The target is a bacterial thioredoxin-dependent peroxiredoxin.

Target sequence: MAKMPKSGDKAPDFEAETYEGKKVKLSDFKNKKTVALYFYPKDNTPGCTKEACSMRDGMKELEKLGIQVLGVSTDSVKSHEGFRDKYNLNFPLLSDKSKNIVTAYGVESDYGSAKRVTFLIDKTGIIRHIWEKVNTAGHSDEVINKIKELGLY

Starting minibinder: MKTYVIRMIEDEEDDDDELEDLAAVIAEKYYKDNIDPNYILKYKAEEEITPEYVIFDIYFEDKGKSYRFIFYIPNKKR

Structure prediction before any mutation:
């Protein structure tokens, strides 16, 4: 059983595929951007849709603050592309079909999906905050407010 | 059409959207474990709220066949 990292821990690095076969590494953002890494159970479900749409609607402010949003689920790249297109999402969705990322972050559910957890990771790769309970429809505001509180912009 | 009935123990802090998200995850896992491990899930969900239960009907279409998963979740808010 993998433990979830704590605030103050180094965020586990990973490489994952996103849209159009592109690859993303967490380390790509080191010394460049604070990362909001959010995990969600499944594309196209009501709570996951509200959460993704909240992050989409907050992207202008998050971009102004220099924040990279990355969404992670165990869905395929093909499913993520459909989800993006249906809801006009404007940030990467990372496919963790191998479950390497959910295992490293200790967020695999009993059903093999990702739990709804968000990690705020600073420019040095350190976790600065964790949401284990997420207000789906208001999640972008939760993230923006915490970034401002912690001065991570 | 085959129908599966599942009763869920509701977490008192979960809202209906969280419960529907979970029901969809459980239905997909059951389908893959017992029917077709390579199925790419596309589903429709319908919700009915009664005084006793929140009920999610989750339907799968695969190779001209229909499958229905009915989830009963105690309605503590109504």

Every structure and every effect on binding described here is computed, not measured.

The first design makes the substitution M8L in the binder's first strand, where methionine has no lasting contact with the target. The modelled interface improves, and this design becomes the baseline. Leucine makes no lasting contact either, so the contacts do not explain the gain.

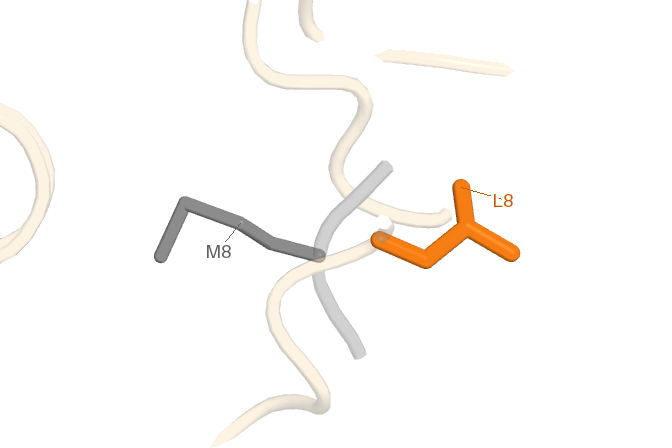
M8L, with the old side chain in gray and the new in orange; target residues, blue in close-ups, are too distant to appear here. Dashes in these pictures mark polar contacts in a single prediction; the description keeps to bonds found in a majority of the models.

Y43N replaces a binder loop tyrosine that rests against target T45. The modelled interface deteriorates sharply, and the baseline stands. The variant cannot be placed reliably on the target, which suggests that a small polar amide is a poor stand-in for the broad ring against T45.

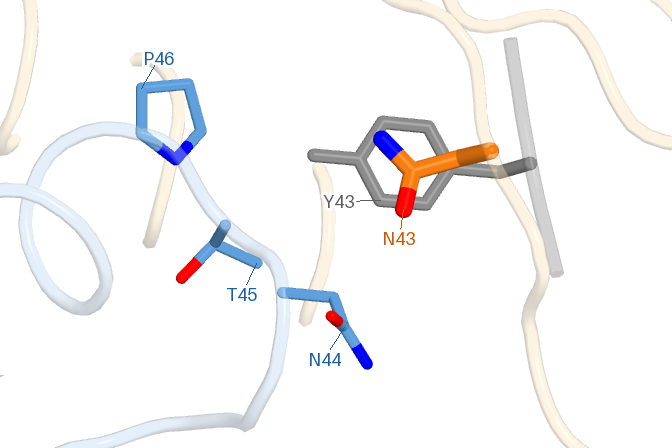
Y43N beside target N44, T45 and P46.

R7Y/E13D/L41F changes a strand position and two loop positions in the binder. In the baseline, R7 and E13 have no consistent target partner, while L41 lies against target K42. Together they improve the modelled interface, and all three join the baseline. Y7 stays out of contact, D13 grazes target K133, and F41 keeps the packing on K42. A ring may cover the lysine's hydrocarbon stem better than leucine does, but no single substitution can be credited.

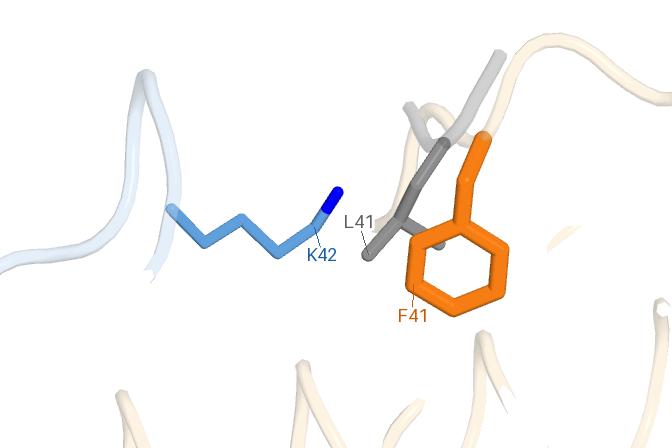
L41F next to target K42.

D17A/I26A trims two side chains on the binder's first helix. D17 packs against target P46 and K50 and forms a salt bridge with the lysine; I26 touches target Y111. The modelled interface deteriorates, so neither is kept. The alanines still reach P46 and Y111 respectively, but position 17 no longer engages K50. The lost charge pair, a smaller nonpolar surface against Y111, or both could be responsible.

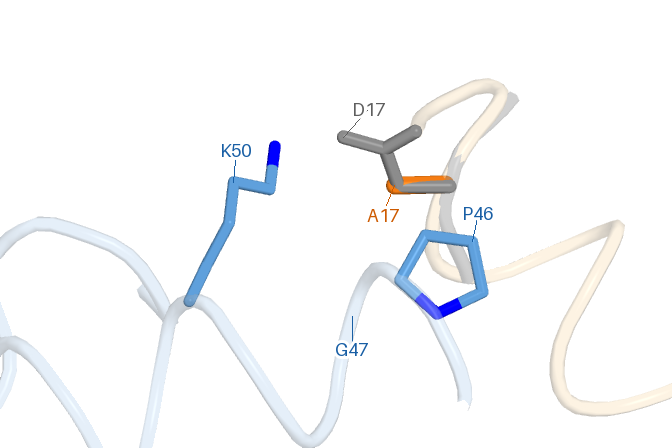
D17A with target P46, G47 and K50.

D21F alters a helix aspartate with several partners on the target. It hydrogen-bonds to T45 and to the backbone of G47 and C48, sits against T45 and G47, and forms a salt bridge with R116. A large deterioration of the modelled interface follows, and the design is dropped. No dependable bound arrangement emerges. Backbone amides at the start of a helix, with an arginine nearby, make a natural site for a carboxylate, and a bulky neutral ring probably cannot satisfy them.

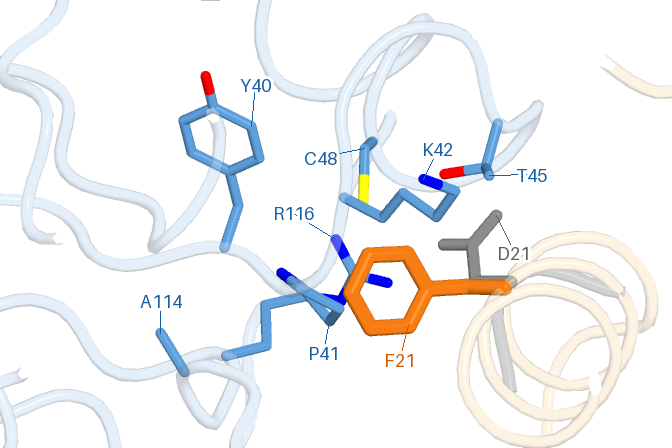
D21F laid onto the baseline's pose, among target residues including T45, C48 and R116.

In L8F/D13E/K65E, the binder's strand residues L8 and K65 start without a regular target contact, and D13 only brushes target K133. The modelled interface deteriorates, leaving the baseline in place. None of the new side chains holds on to the target, and binder D14 loses its salt bridge to K133. Lengthening residue 13 might disturb its neighbor, though the strand substitutions could also contribute.

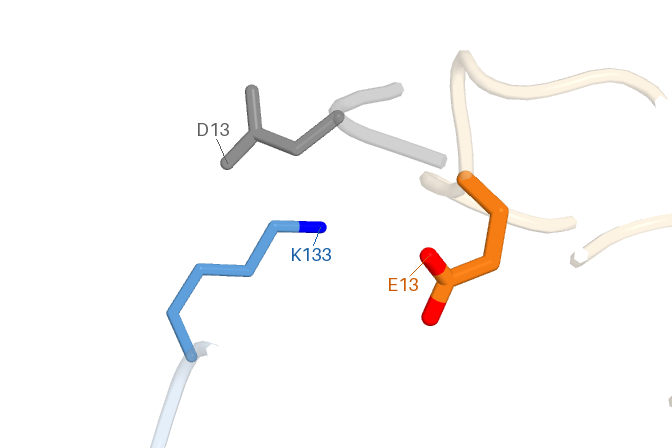
D13E near target K133, with the old binder laid onto the new pose.

E28S shortens a helix glutamate that forms a salt bridge with target K42. Here the modelled interface deteriorates, and glutamate stays. Serine hydrogen-bonds to K42 and packs against it, but binder K32 now sits close to that like charge. Binder I40 gains contact with target K78, while binder E18 and V25 lose target T136 and Y111 respectively. A neutral hydrogen bond apparently does not replace a negative charge beside K42.

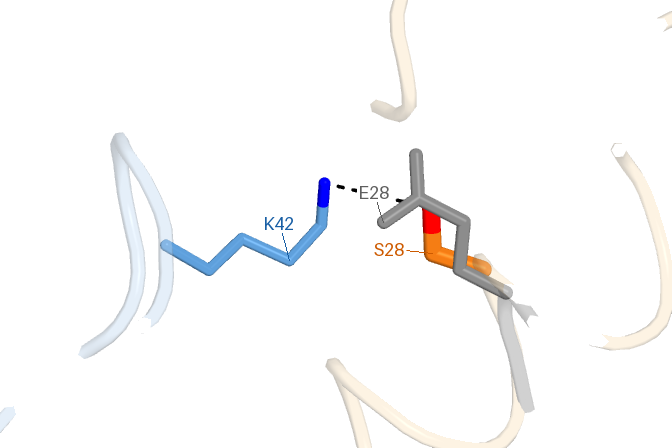
E28S facing target K42.

D21L puts leucine in place of the aspartate that engages target T45, G47, C48 and R116. The modelled interface deteriorates severely, and the substitution is discarded. The binder again has no trustworthy placement. Leucine is much closer to aspartate in shape than phenylalanine is, so the missing charge and hydrogen bonds are a likelier common cause than bulk alone.

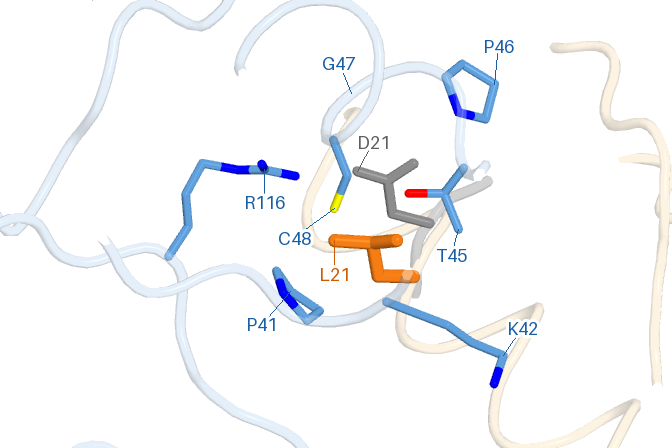
D21L among target residues including T45, G47, C48 and R116.

D14Y/D21H/Y43T replaces the loop aspartate paired with target K133, the helix aspartate between target T45 and R116, and the tyrosine lying on T45. The result is a much poorer modelled interface, and none is retained. The pose is too uncertain for new contacts to be read. The outcome fits the earlier sensitivity of binder positions 21 and 43, but cannot be divided among the three substitutions.

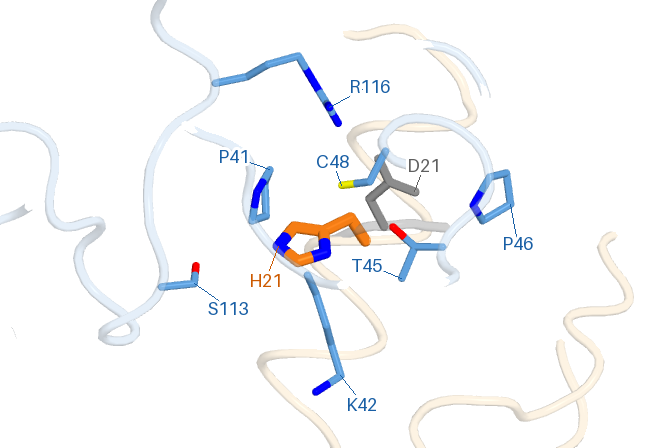
D21H with nearby target residues, including T45, C48 and R116.

D17F places an aromatic ring where aspartate meets target P46 and pairs with target K50. The modelled interface deteriorates greatly, so D17 remains. The phenylalanine finds no stable partner, and the binder shifts. Binder D15 loses its salt bridge to K50, and binder E18 loses target K133 and T136; new packing of binder E28 on target K42 and binder I40 on target K78 does not compensate. Taken with the alanine design, this suggests that an acid facing K50 helps position this end of the helix.

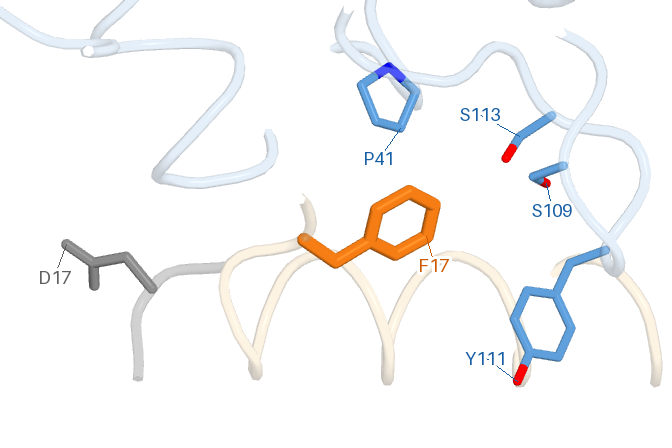
D17F with target P41, S109, Y111 and S113, the old binder laid onto the new pose.

P51E changes a binder loop proline that has no sustained contact with the target. The modelled interface is essentially unchanged, and the baseline keeps proline. Glutamate also finds no partner, so extra negative charge seems to offer little at this position.

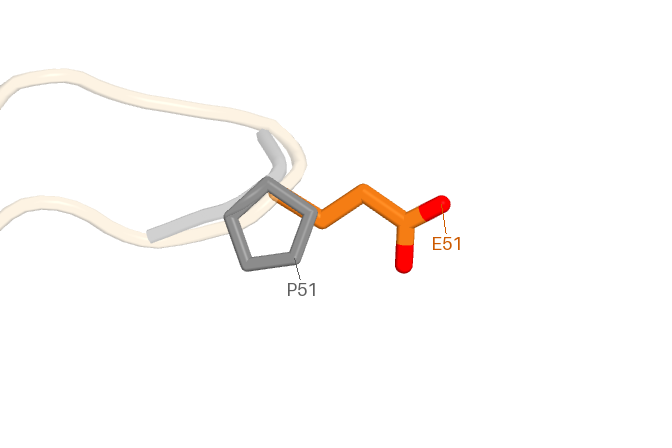
P51E, with no target residue near enough to be drawn.

D14Y/K29Y introduces two tyrosines, one for the loop aspartate bridging to target K133 and one for the helix lysine lying along target Y111. The modelled interface deteriorates markedly, and the pair is set aside. Y29 still meets Y111, but Y14 has no lasting contact and the binder moves. Binder D15, E18 and Y43 lose their respective contacts with target K50, T136 and T45. Removing the acid at 14 is a plausible cause, though this design does not isolate it.

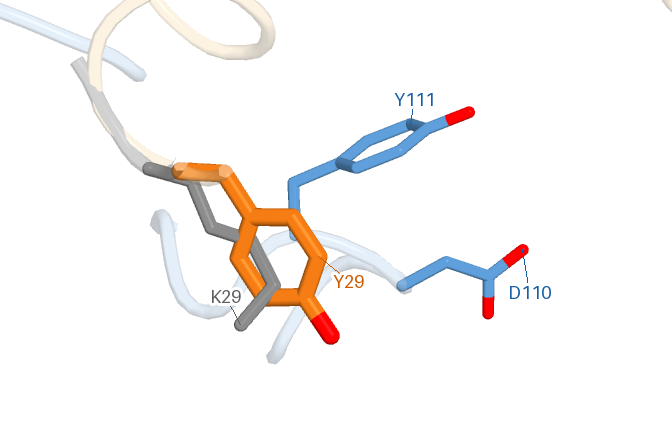
K29Y beside target D110 and Y111.

E20Q neutralizes a helix glutamate that rests on target P46. The deterioration in the modelled interface is large, and glutamate is kept. Glutamine preserves the P46 contact, yet salt bridges vanish elsewhere: binder D14 and E18 lose target K133, and binder D15 loses target K50. Local packing does not explain this. The charge of E20 may help hold the binder's acidic stretch against those lysines without forming a bridge itself.

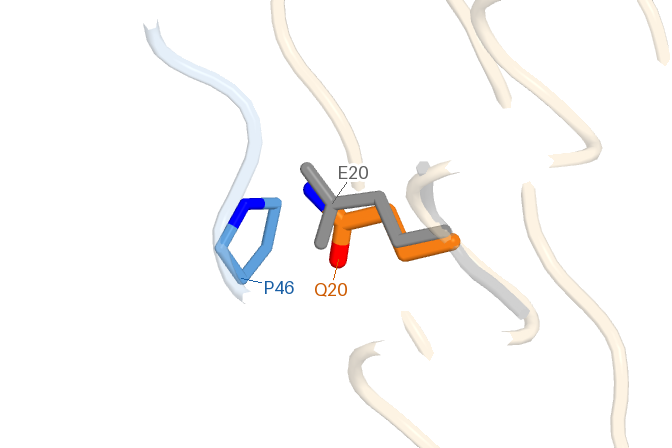
E20Q against target P46.

V25K exchanges a helix valine nestled among target P41, K42, Y111 and S113 for lysine. The modelled interface deteriorates steeply, and the baseline is unaltered. No convincing bound pose is found. A long, positive side chain probably fits badly in this compact space, where it would be partly shielded from water and close to K42.

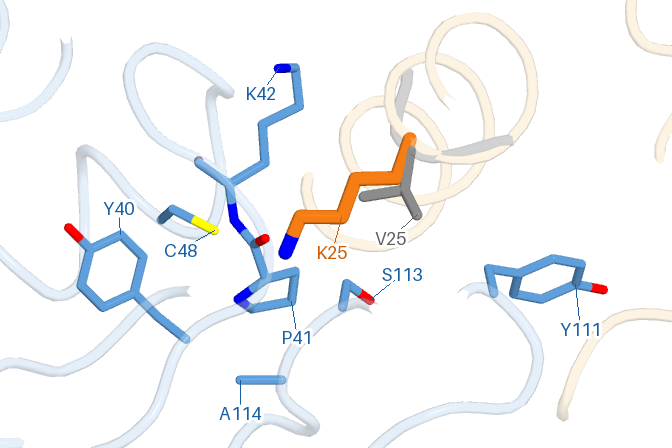
V25K laid onto the baseline's pose, among target residues including P41, K42, Y111 and S113.

D13Q/E18H/A24S spans the binder's acidic loop and first helix. D13 lightly touches target K133, E18 pairs with K133 and lies against target T136, and A24 packs against target K42. With these together the modelled interface deteriorates, and none goes forward. Q13 and H18 lack persistent contacts, while S24 only skims target K42 and T45. Binder E12 picks up a salt bridge to K133, but binder D15 loses target K50 and binder V25 loses target P41. Removing two acids near K133 may account for the decline, although the serine cannot be excluded.

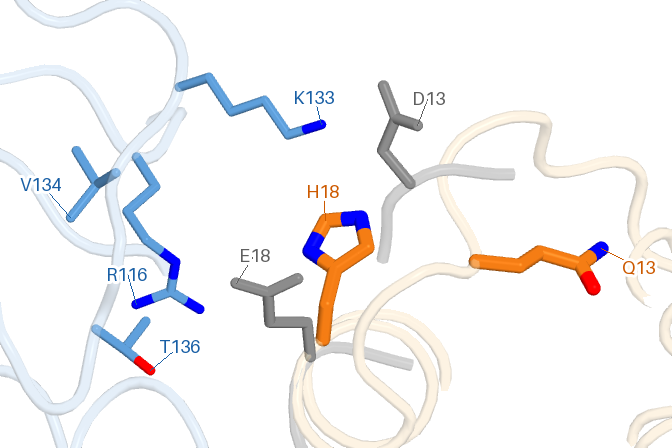
E18H and D13Q with target R116, K133, V134 and T136.

E47R/I49V alters two residues in the binder's second strand, neither in regular contact with the target. The modelled interface improves, and both enter the baseline. R47 just reaches target P46, and V49 remains out of contact. So faint a touch hardly explains the gain; an indirect effect on how the strand supports the binding surface is possible.

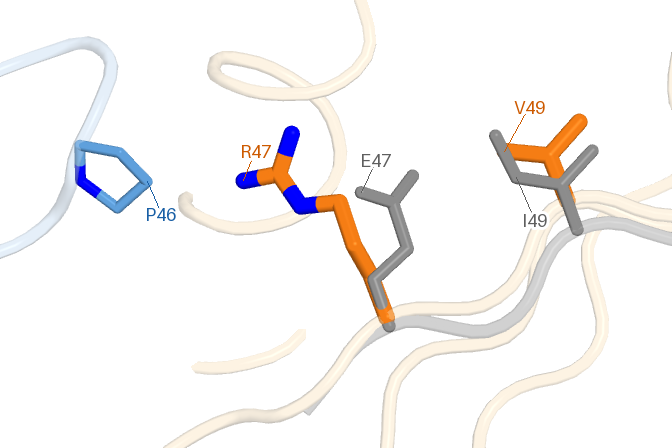
E47R and I49V with target P46.

L22F/K29Y puts aromatic rings at two helix positions that both lean on target Y111. The modelled interface holds about level, and the pair is not adopted. Both rings contact Y111, while binder V25 loses it; binder D13 gains packing on target K133, and binder I40 on target K78. The larger side chains may simply redistribute contact around Y111. That K29Y is tolerated here also points toward D14Y as the trouble in the earlier pair, without proving it.

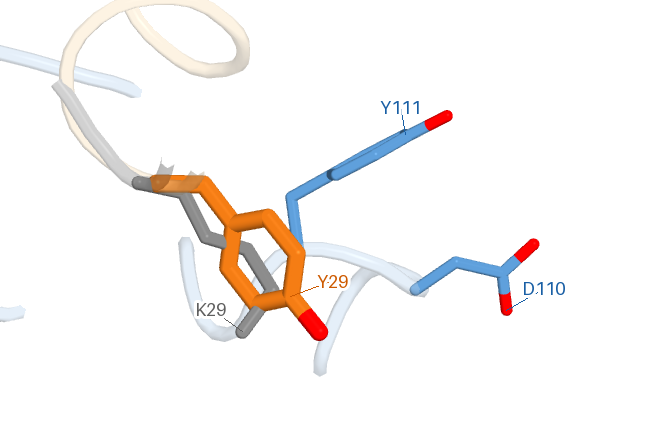
K29Y alongside target D110 and Y111.

The best design overall carries R7Y/M8L/E13D/L41F/E47R/I49V. Its modelled interface is greatly improved over the start, and its pose is predicted with confidence.

Final minibinder: MKTYVIYLIEDEDDDDDELEDLAAVIAEKYYKDNIDPNYIFKYKAEREVTPEYVIFDIYFEDKGKSYRFIFYIPNKKR

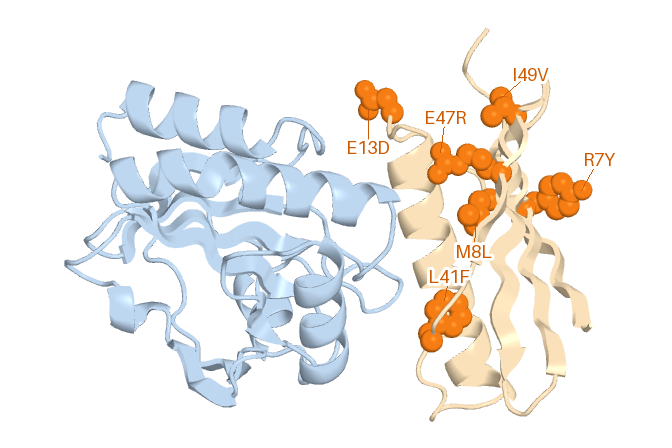
The final complex, with the target in pale blue, the binder in pale orange and side chains that differ from the start as orange spheres.

The predictions favor an acidic helix and adjoining loop laid across this target's basic residues. Binder D21 is central, with its carboxylate engaging target T45, R116 and the backbone of G47 and C48. Around it, they favor acids at binder D14 and E18 for target K133, with E18 also reaching R116, at binder D15 and D17 for target K50, and at binder E28 for target K42. Binder E20 is best left charged, even though its direct contact is with target P46.

For packing, the predictions favor a compact nonpolar residue at binder V25 and a ring at binder Y43 against target T45. Binder F41 covers target K42, while binder L22, I26 and K29 offer hydrocarbon surface to target Y111; rings at 22 and 29 together bring no clear benefit. The changes to avoid are neutralizing the interface acids, replacing D17 or D21 with hydrophobic side chains, putting lysine at 25, and swapping Y43 for a small polar residue. All the predicted gains come from designs that preserve these central contacts and vary the rim or the supporting strands.